Engineer: The target is lactoylglutathione lyase from Bacillota.

Target sequence: MITGIHHVSMKCTAEEFPRVHAFYSELLGLPAEHEWNGGVMYRCGNCLIEIFNDQPGIREKGAVRHFAFCCDTVDETVKKLEEAGYECFVAPKEIILDSKPEVRARIAFVKGPVGEEIELFDEH

Starting binder sequence: GKLKYNKKGAEAFNIAAELKYGKKVKPKDIKEGAEILKEYASPYVLKALAGIDPADFKEELKELKKVVAKYAKSDDEKIREAAKELLKKLQ

This is the structural model for those sequences.
Amino acid sequence: MITGIHHVSMKCTAEEFPRVHAFYSELLGLPAEHEWNGGVMYRCGNCLIEIFNDQPGIREKGAVRHFAFCCDTVDETVKKLEEAGYECFVAPKEIILDSKPEVRARIAFVKGPVGEEIELFDEH
Amino acid sequence: GKLKYNKKGAEAFNIAAELKYGKKVKPKDIKEGAEILKEYASPYVLKALAGIDPADFKEELKELKKVVAKYAKSDDEKIREAAKELLKKLQ
């Protein structure tokens, strides 16, 4: 039985790793729960963000467009990320998704250190 | 709200990341960290330099003490706390 998402996995180069590590561990505040020679997994609730630091990976957009963090401080987090030089390309706003059941949220989108698109999502 | 890209913030954060998590801390990175603090009060650069062996500060020490002592009196708690910690190491 599938019970959840265990992790999302990404790649970066060894040269990129210092800023990727600082982004996830310090700016986002995700503990580096598992570390090895070629990577790290950052704890985010019931999920892990996995980074392998051995190659750039594929950076073109595909069917996977972004991933979203649960975030109860969307505006404050965007401000913190922008102060560190990360682009917010969808400013904090209220949304209503006309789904069944309906979703209401405050959201924003930022670009991460290797161009990954990250949504901040405060579901109401 | 107004959300602004911060070019000096980006430069400071990248310098701090290299100092803290780079494979090898280079004298030029320490110099760049000290220089950026003259223009921008980065808590990330202050924290990164606090983790550096004081012996590696060499030529930057005197000027850095002056800048950091100023930031230890900052109205911003994050900057003030990071500056106080670094100042202790520079003693």
């Amino acid at each position: 039985m599938i019970t959840g998402i265990h992790h999302v996995s990404m790649k970066c180069t060894a040269e990129e790793f210092p800023r990727v590590h600082a982004f996830y561990s310090e700016l986002l505040g995700l503990p580096a729960e598992h570390e090895w020679n070629g990577g790290v997994m950052y704890r985010c609730g019931n999920c892990l963000i996995e980074i392998f630091n051995d190659q750039p990976g594929i950076r073109e957009k595909g069917a996977v467009r972004h991933f979203a963090f649960c975030c109860d401080t969307v505006d404050e987090t965007v401000k913190k990320l922008e102060e560190a030089g990360y682009e917010c390309f969808v400013a904090p706003k209220e949304i209503i998704l006309d789904s069944k059941p309906e979703v209401r949220a405050r959201i924003a989108f930022v670009k991460g250190p290797v161009g990954e698109e990250i949504e901040l999502f405060d579901e109401h | 709200g107004k959300l602004k890209y911060n070019k000096k913030g980006a430069e400071a954060f990248n310098i701090a990341a290299e100092l803290k998590y780079g494979k090898k801390v280079k004298p030029k990175d320490i110099k760049e960290g000290a220089e950026i603090l003259k223009e921008y009060a980065s808590p990330y650069v202050l924290k990164a330099l606090a983790g550096i062996d004081p012996a590696d500060f060499k030529e930057e020490l005197k000027e850095l003490k002056k800048v950091v002592a100023k930031y230890a009196k900052s109205d911003d708690e994050k900057i003030r706390e990071a500056a106080k910690e670094l100042l202790k190491k520079l003693q």

Analyst: All structures and binding outcomes here are computed, and none is measured.

Engineer: Leucine 3 to tyrosine and tyrosine 44 to threonine in the binder: keep or toss?

Analyst: Toss; predicted binding worsens sharply. In the parent, Leu3 in the binder's first helix rests against target Ala91, and Tyr44 in its third helix against target Leu27. The candidate cannot be placed reliably, and either edit could be responsible.

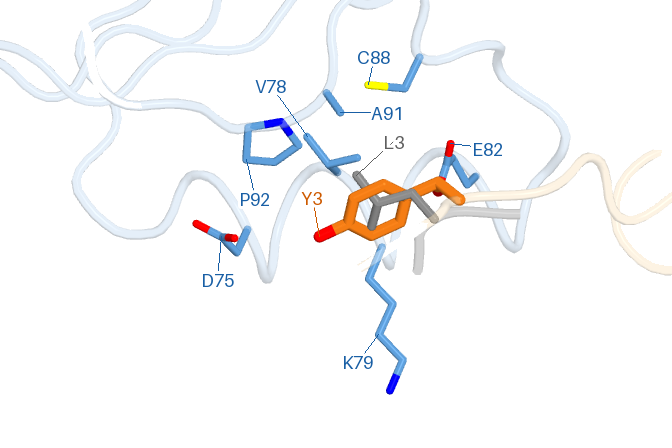
Leucine 3 to tyrosine near target Glu82, Cys88 and Ala91, with the old side chain gray, the new one orange and target residues blue. Dashes in these pictures mark polar contacts in a single prediction; the text counts only contacts that most of the models share.

Engineer: If you tried tyrosine 40 to glutamate, what would you anticipate?

Analyst: A decline in predicted binding. Binder Tyr40 sits in a loop and only grazes target Glu83. Another negative charge there might be repelled, but the new pose is too uncertain to tell.

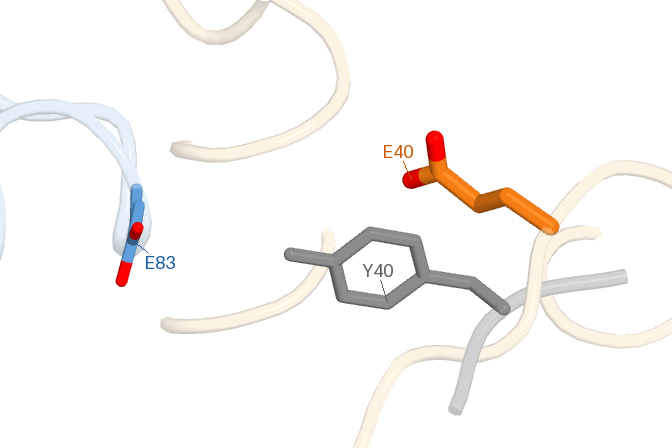
Tyrosine 40 to glutamate, with target Glu83.

Engineer: Would lysine 23 to tyrosine make a stronger or a weaker candidate?

Analyst: Much weaker, the prediction says. Binder Lys23, also in a loop, has just a glancing contact with target Ala14, and the candidate finds no dependable position. So faint a contact doesn't explain the loss.

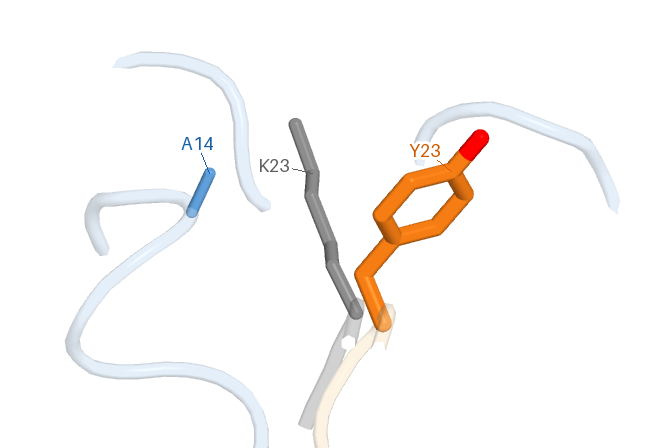
Lysine 23 to tyrosine, with target Ala14.

Engineer: Phenylalanine 13 to glutamine, plus glutamate 18 to asparagine: keep or toss?

Analyst: Toss; computed binding worsens. Both are in the binder's first helix, where Phe13 nestles among target Ala22, Leu27, Ala84 and Tyr86, and Glu18 lies against target Pro18. The new arrangement is unresolved. Polar glutamine probably suits that hydrophobic patch poorly, though the two edits can't be separated.

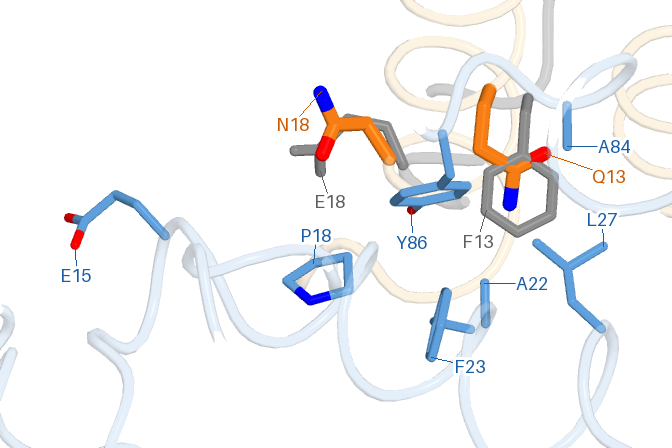
Phenylalanine 13 to glutamine and glutamate 18 to asparagine, with target Pro18, Ala22, Leu27, Ala84 and Tyr86.

Engineer: What would you expect from tyrosine 5 to phenylalanine with tyrosine 44 to asparagine?

Analyst: A decline in modelled binding. The parent sets Tyr5 against target Gly85 and Tyr44 against target Leu27, while the candidate has no trustworthy pose. Trading the ring at 44 for a small polar group is the more drastic edit, but that only makes it a suspect.

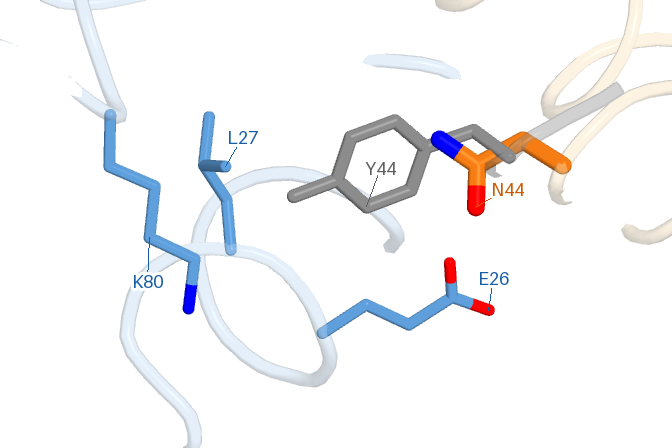
Tyrosine 44 to asparagine, with target Glu26, Leu27 and Lys80.

Engineer: Is the lysine 20 to glutamate candidate stronger or weaker?

Analyst: Weaker, by prediction. Lys20, in the binder's first helix, forms a salt bridge with target Glu26, and the edit puts like charges together instead. Binder Lys47 picks up a bridge to Glu26, which may soften the loss, but binder Tyr5 and Ala10 come away from target Gly85.

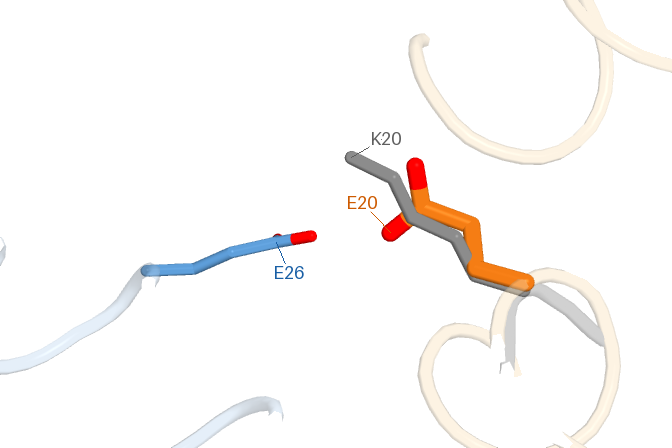
Lysine 20 to glutamate, with target Glu26.

Engineer: Lysine 20 to isoleucine: keep or toss?

Analyst: Toss; predicted binding falls steeply, and the binder's placement becomes unclear. Isoleucine can neither repel target Glu26 nor form a salt bridge with it. Together with the glutamate result, that suggests the positive charge itself matters.

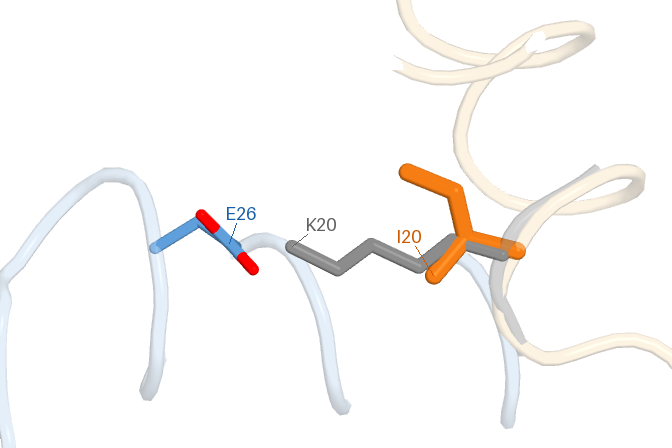
Lysine 20 to isoleucine, with target Glu26.

Engineer: Suppose you tried asparagine 6 to histidine with alanine 17 to tryptophan?

Analyst: I'd expect a large decline in binding. Along the binder's first helix, Asn6 hydrogen-bonds to the backbone of target Glu83, and Ala17 fits against target Arg19. No credible pose emerges for the candidate. Tryptophan may be too bulky for an alanine's space, although the histidine could also contribute.

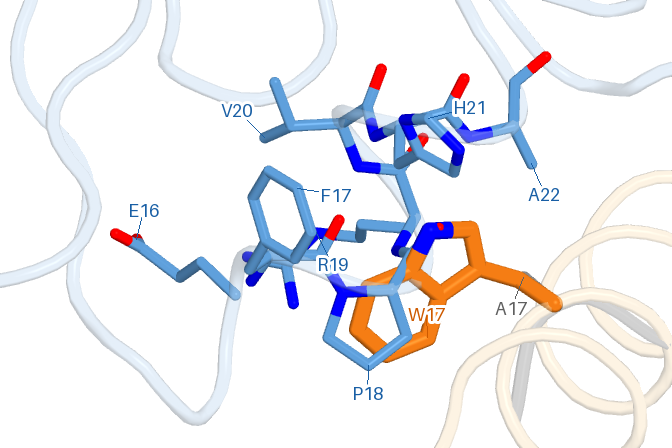
Alanine 17 to tryptophan, laid onto the parent's pose, with target Pro18, Arg19, His21 and Ala22.

Engineer: Would glutamate 18 to phenylalanine be stronger or weaker?

Analyst: Stronger, according to the prediction, so it becomes the parent. Binder Glu18 lies against target Pro18, whereas Phe18 only brushes it, and binder Tyr5 loses contact with target Gly85. The contacts don't account for the gain.

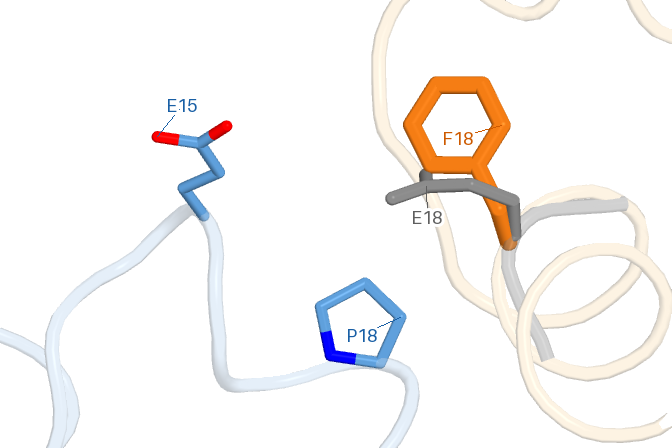
Glutamate 18 to phenylalanine, with target Glu15 and Pro18.

Engineer: Phenylalanine 13 to isoleucine and lysine 20 to phenylalanine: keep or toss?

Analyst: Toss; computed binding is far worse, with no settled pose. The binder gives up both its ring in the hydrophobic patch and its salt bridge to target Glu26. Removing that lysine already hurts on its own, so this says little about isoleucine at 13.

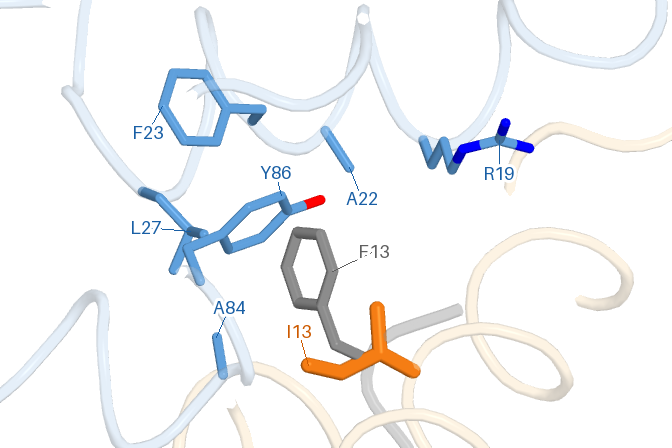
Phenylalanine 13 to isoleucine, laid onto the parent's pose, with target Ala22, Leu27, Ala84 and Tyr86.

Engineer: What do you anticipate from glycine 9 to alanine with tyrosine 44 to phenylalanine?

Analyst: An improvement in predicted binding, and both edits carry forward. Binder Ala9 skims target Glu83, Ala84 and Gly85 just as the glycine does. Binder Phe44 keeps the contact with target Leu27 and adds Ala84, though binder Asn6 loses its hydrogen bond to target Glu83. A ring without the hydroxyl may suit those nonpolar neighbours, and alanine may steady the first helix, but neither edit can take the credit alone.

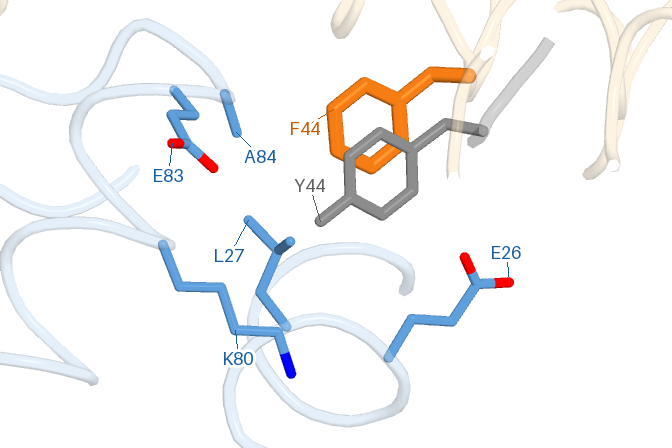
Tyrosine 44 to phenylalanine, with target Leu27, Glu83 and Ala84.

Engineer: Does leucine 3 to isoleucine give a stronger or a weaker candidate?

Analyst: Neither; it is predicted to be about equivalent, so the parent stays. In this parent, Leu3 only just reaches target Glu82. Isoleucine sits more snugly against it, which apparently adds little.

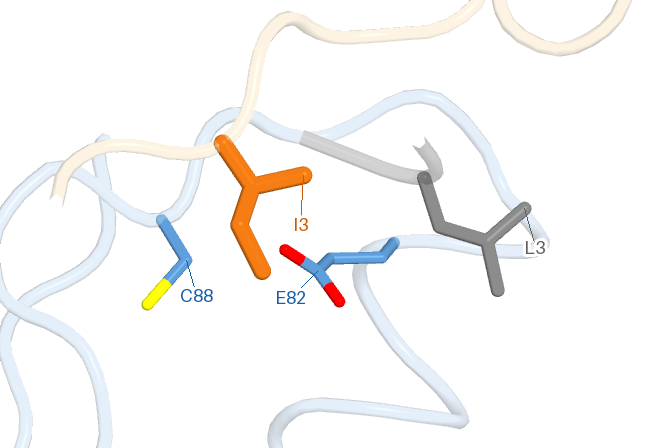
Leucine 3 to isoleucine, with the parent laid onto the new pose, near target Glu82 and Cys88.

Engineer: Leucine 3 to isoleucine together with phenylalanine 44 to serine: keep or toss?

Analyst: Toss; modelled binding worsens greatly, and the pose is uncertain. Since the isoleucine alone is neutral, the serine is the likely cause. It is small and polar, and presumably cannot cover target Leu27 and Ala84 as the binder's ring does.

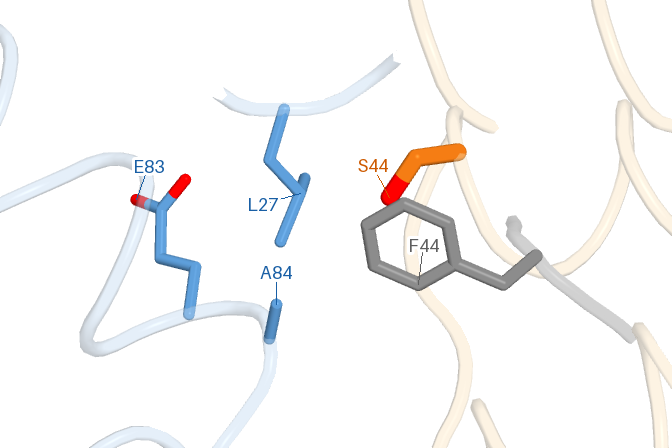
Phenylalanine 44 to serine, laid onto the parent's pose, with target Leu27, Glu83 and Ala84.

Engineer: If you tried phenylalanine 13 to leucine with phenylalanine 18 to tyrosine, what would happen?

Analyst: A steep decline in predicted binding, with no convincing placement. Binder Phe13 is central to the hydrophobic patch, while Phe18 hardly meets target Pro18. That points toward the leucine, though this pair can't establish it.

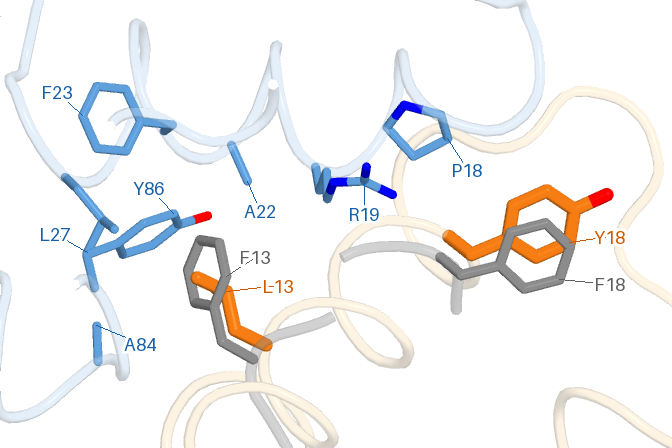
Phenylalanine 13 to leucine and phenylalanine 18 to tyrosine, with target Pro18, Ala22, Leu27, Ala84 and Tyr86.

Engineer: And phenylalanine 13 to leucine by itself, stronger or weaker?

Analyst: Far weaker, as computed, and again without a reliable pose. This edit alone is enough to do the damage. Leucine is hydrophobic too, so spanning target Ala22, Leu27, Ala84 and Tyr86 seems to take the size and flat shape of the ring.

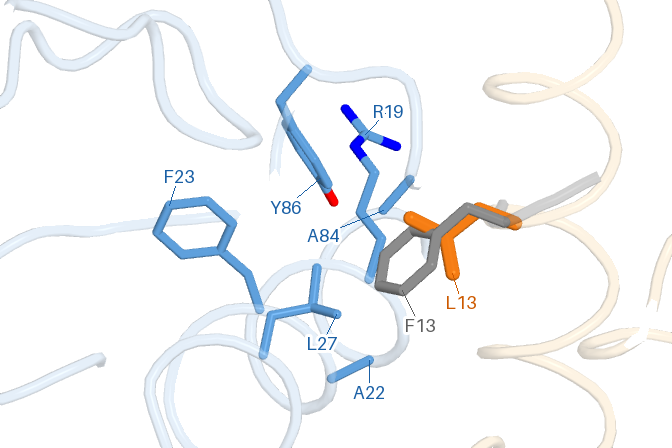
Phenylalanine 13 to leucine, with target Ala22, Leu27, Ala84 and Tyr86.

Engineer: Alanine 10 to arginine: keep or toss?

Analyst: Keep; predicted binding improves, making this the parent. Ala10, in the binder's first helix, touches target Gly85. Arg10 retains that contact, hydrogen-bonds to the Gly85 backbone and extends to target Tyr86, while binder Asn14 gains contact with target Arg19. A long hydrogen-bond donor seems well matched to this loop, where glycine leaves the backbone accessible.

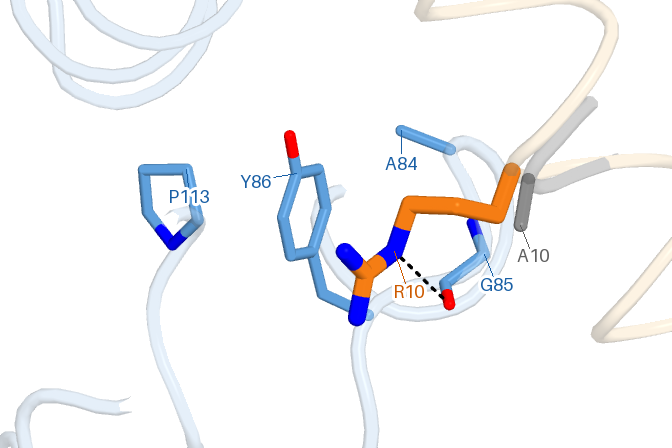
Alanine 10 to arginine, with target Ala84, Gly85 and Tyr86.

Engineer: What outcome would you anticipate for phenylalanine 44 to glutamine?

Analyst: A large decline in computed binding. The parent's ring covers target Leu27 and Ala84, and with glutamine the binder has no clear resting place. This fits the threonine, asparagine and serine candidates: a polar side chain appears to be a poor substitute for the ring.

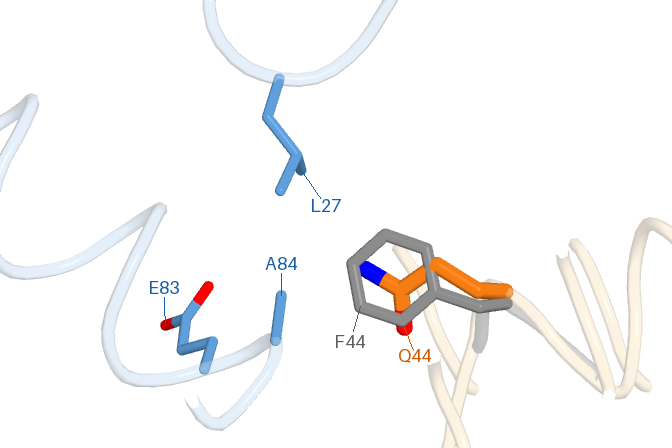
Phenylalanine 44 to glutamine, laid onto the parent's pose, with target Leu27, Glu83 and Ala84.

Engineer: Would lysine 20 to histidine be stronger or weaker?

Analyst: Much weaker, by prediction. Histidine is shorter and mostly uncharged at neutral pH, and the salt bridge to target Glu26 gives way to a faint touch. The binder shifts, separating its Asn14 from target Arg19, its Ala17 from target Pro18, and its Lys78 from a salt bridge with target Glu83. Lys20 may therefore help hold the whole pose.

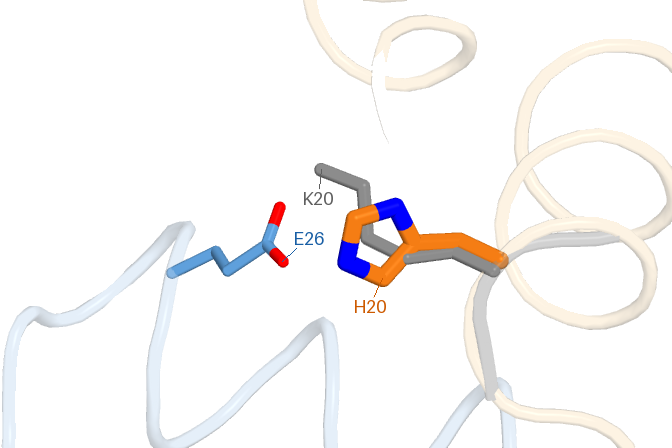
Lysine 20 to histidine, with target Glu26.

Engineer: Which design is best overall?

Analyst: The one combining glycine 9 to alanine, alanine 10 to arginine, glutamate 18 to phenylalanine and tyrosine 44 to phenylalanine. Its predicted binding is far better than the starting binder's, and its interface is modelled with confidence.

Final binder sequence: GKLKYNKKAREAFNIAAFLKYGKKVKPKDIKEGAEILKEYASPFVLKALAGIDPADFKEELKELKKVVAKYAKSDDEKIREAAKELLKKLQ

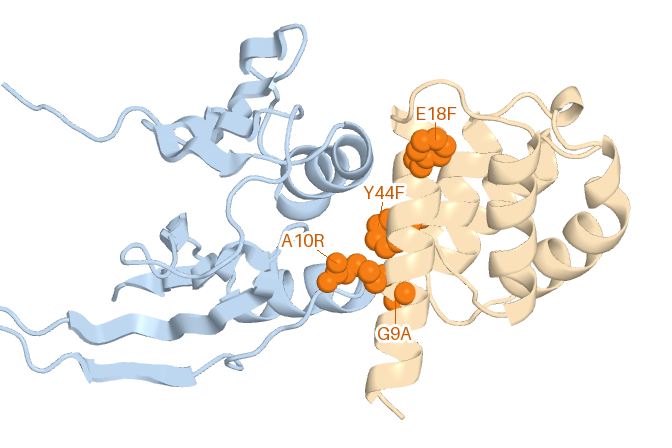
The whole final complex, with the target pale blue, the binder pale orange and the side chains that differ from the start as orange spheres.

Engineer: So what does this target want from a binder?

Analyst: The predictions favor aromatic rings on its hydrophobic patch, with polar contacts around them. That means binder Phe13 against target Ala22, Leu27, Ala84 and Tyr86, and binder Phe44 over target Leu27 and Ala84. They also favor a long, positive side chain at binder position 20 for target Glu26, and arginine at 10 for the backbone of target Gly85. Binder Phe18 is preferred to glutamate, for reasons the contacts leave open.

Other contacts are never tested singly. Binder Tyr21 lies across target Pro18, His21 and Ala22 and hydrogen-bonds to Glu26, binder Asn14 and Ala17 meet target Arg19, and binder Lys78 pairs with target Glu83.

The predictions argue against shrinking the ring at binder position 13, replacing the ring at 44 with a polar group, or losing the positive charge at 20, and more tentatively against bulk at 17. Even the lightly engaged loop residues, binder Lys23 and Tyr40, call for caution, since the edit tried at each lowers predicted binding.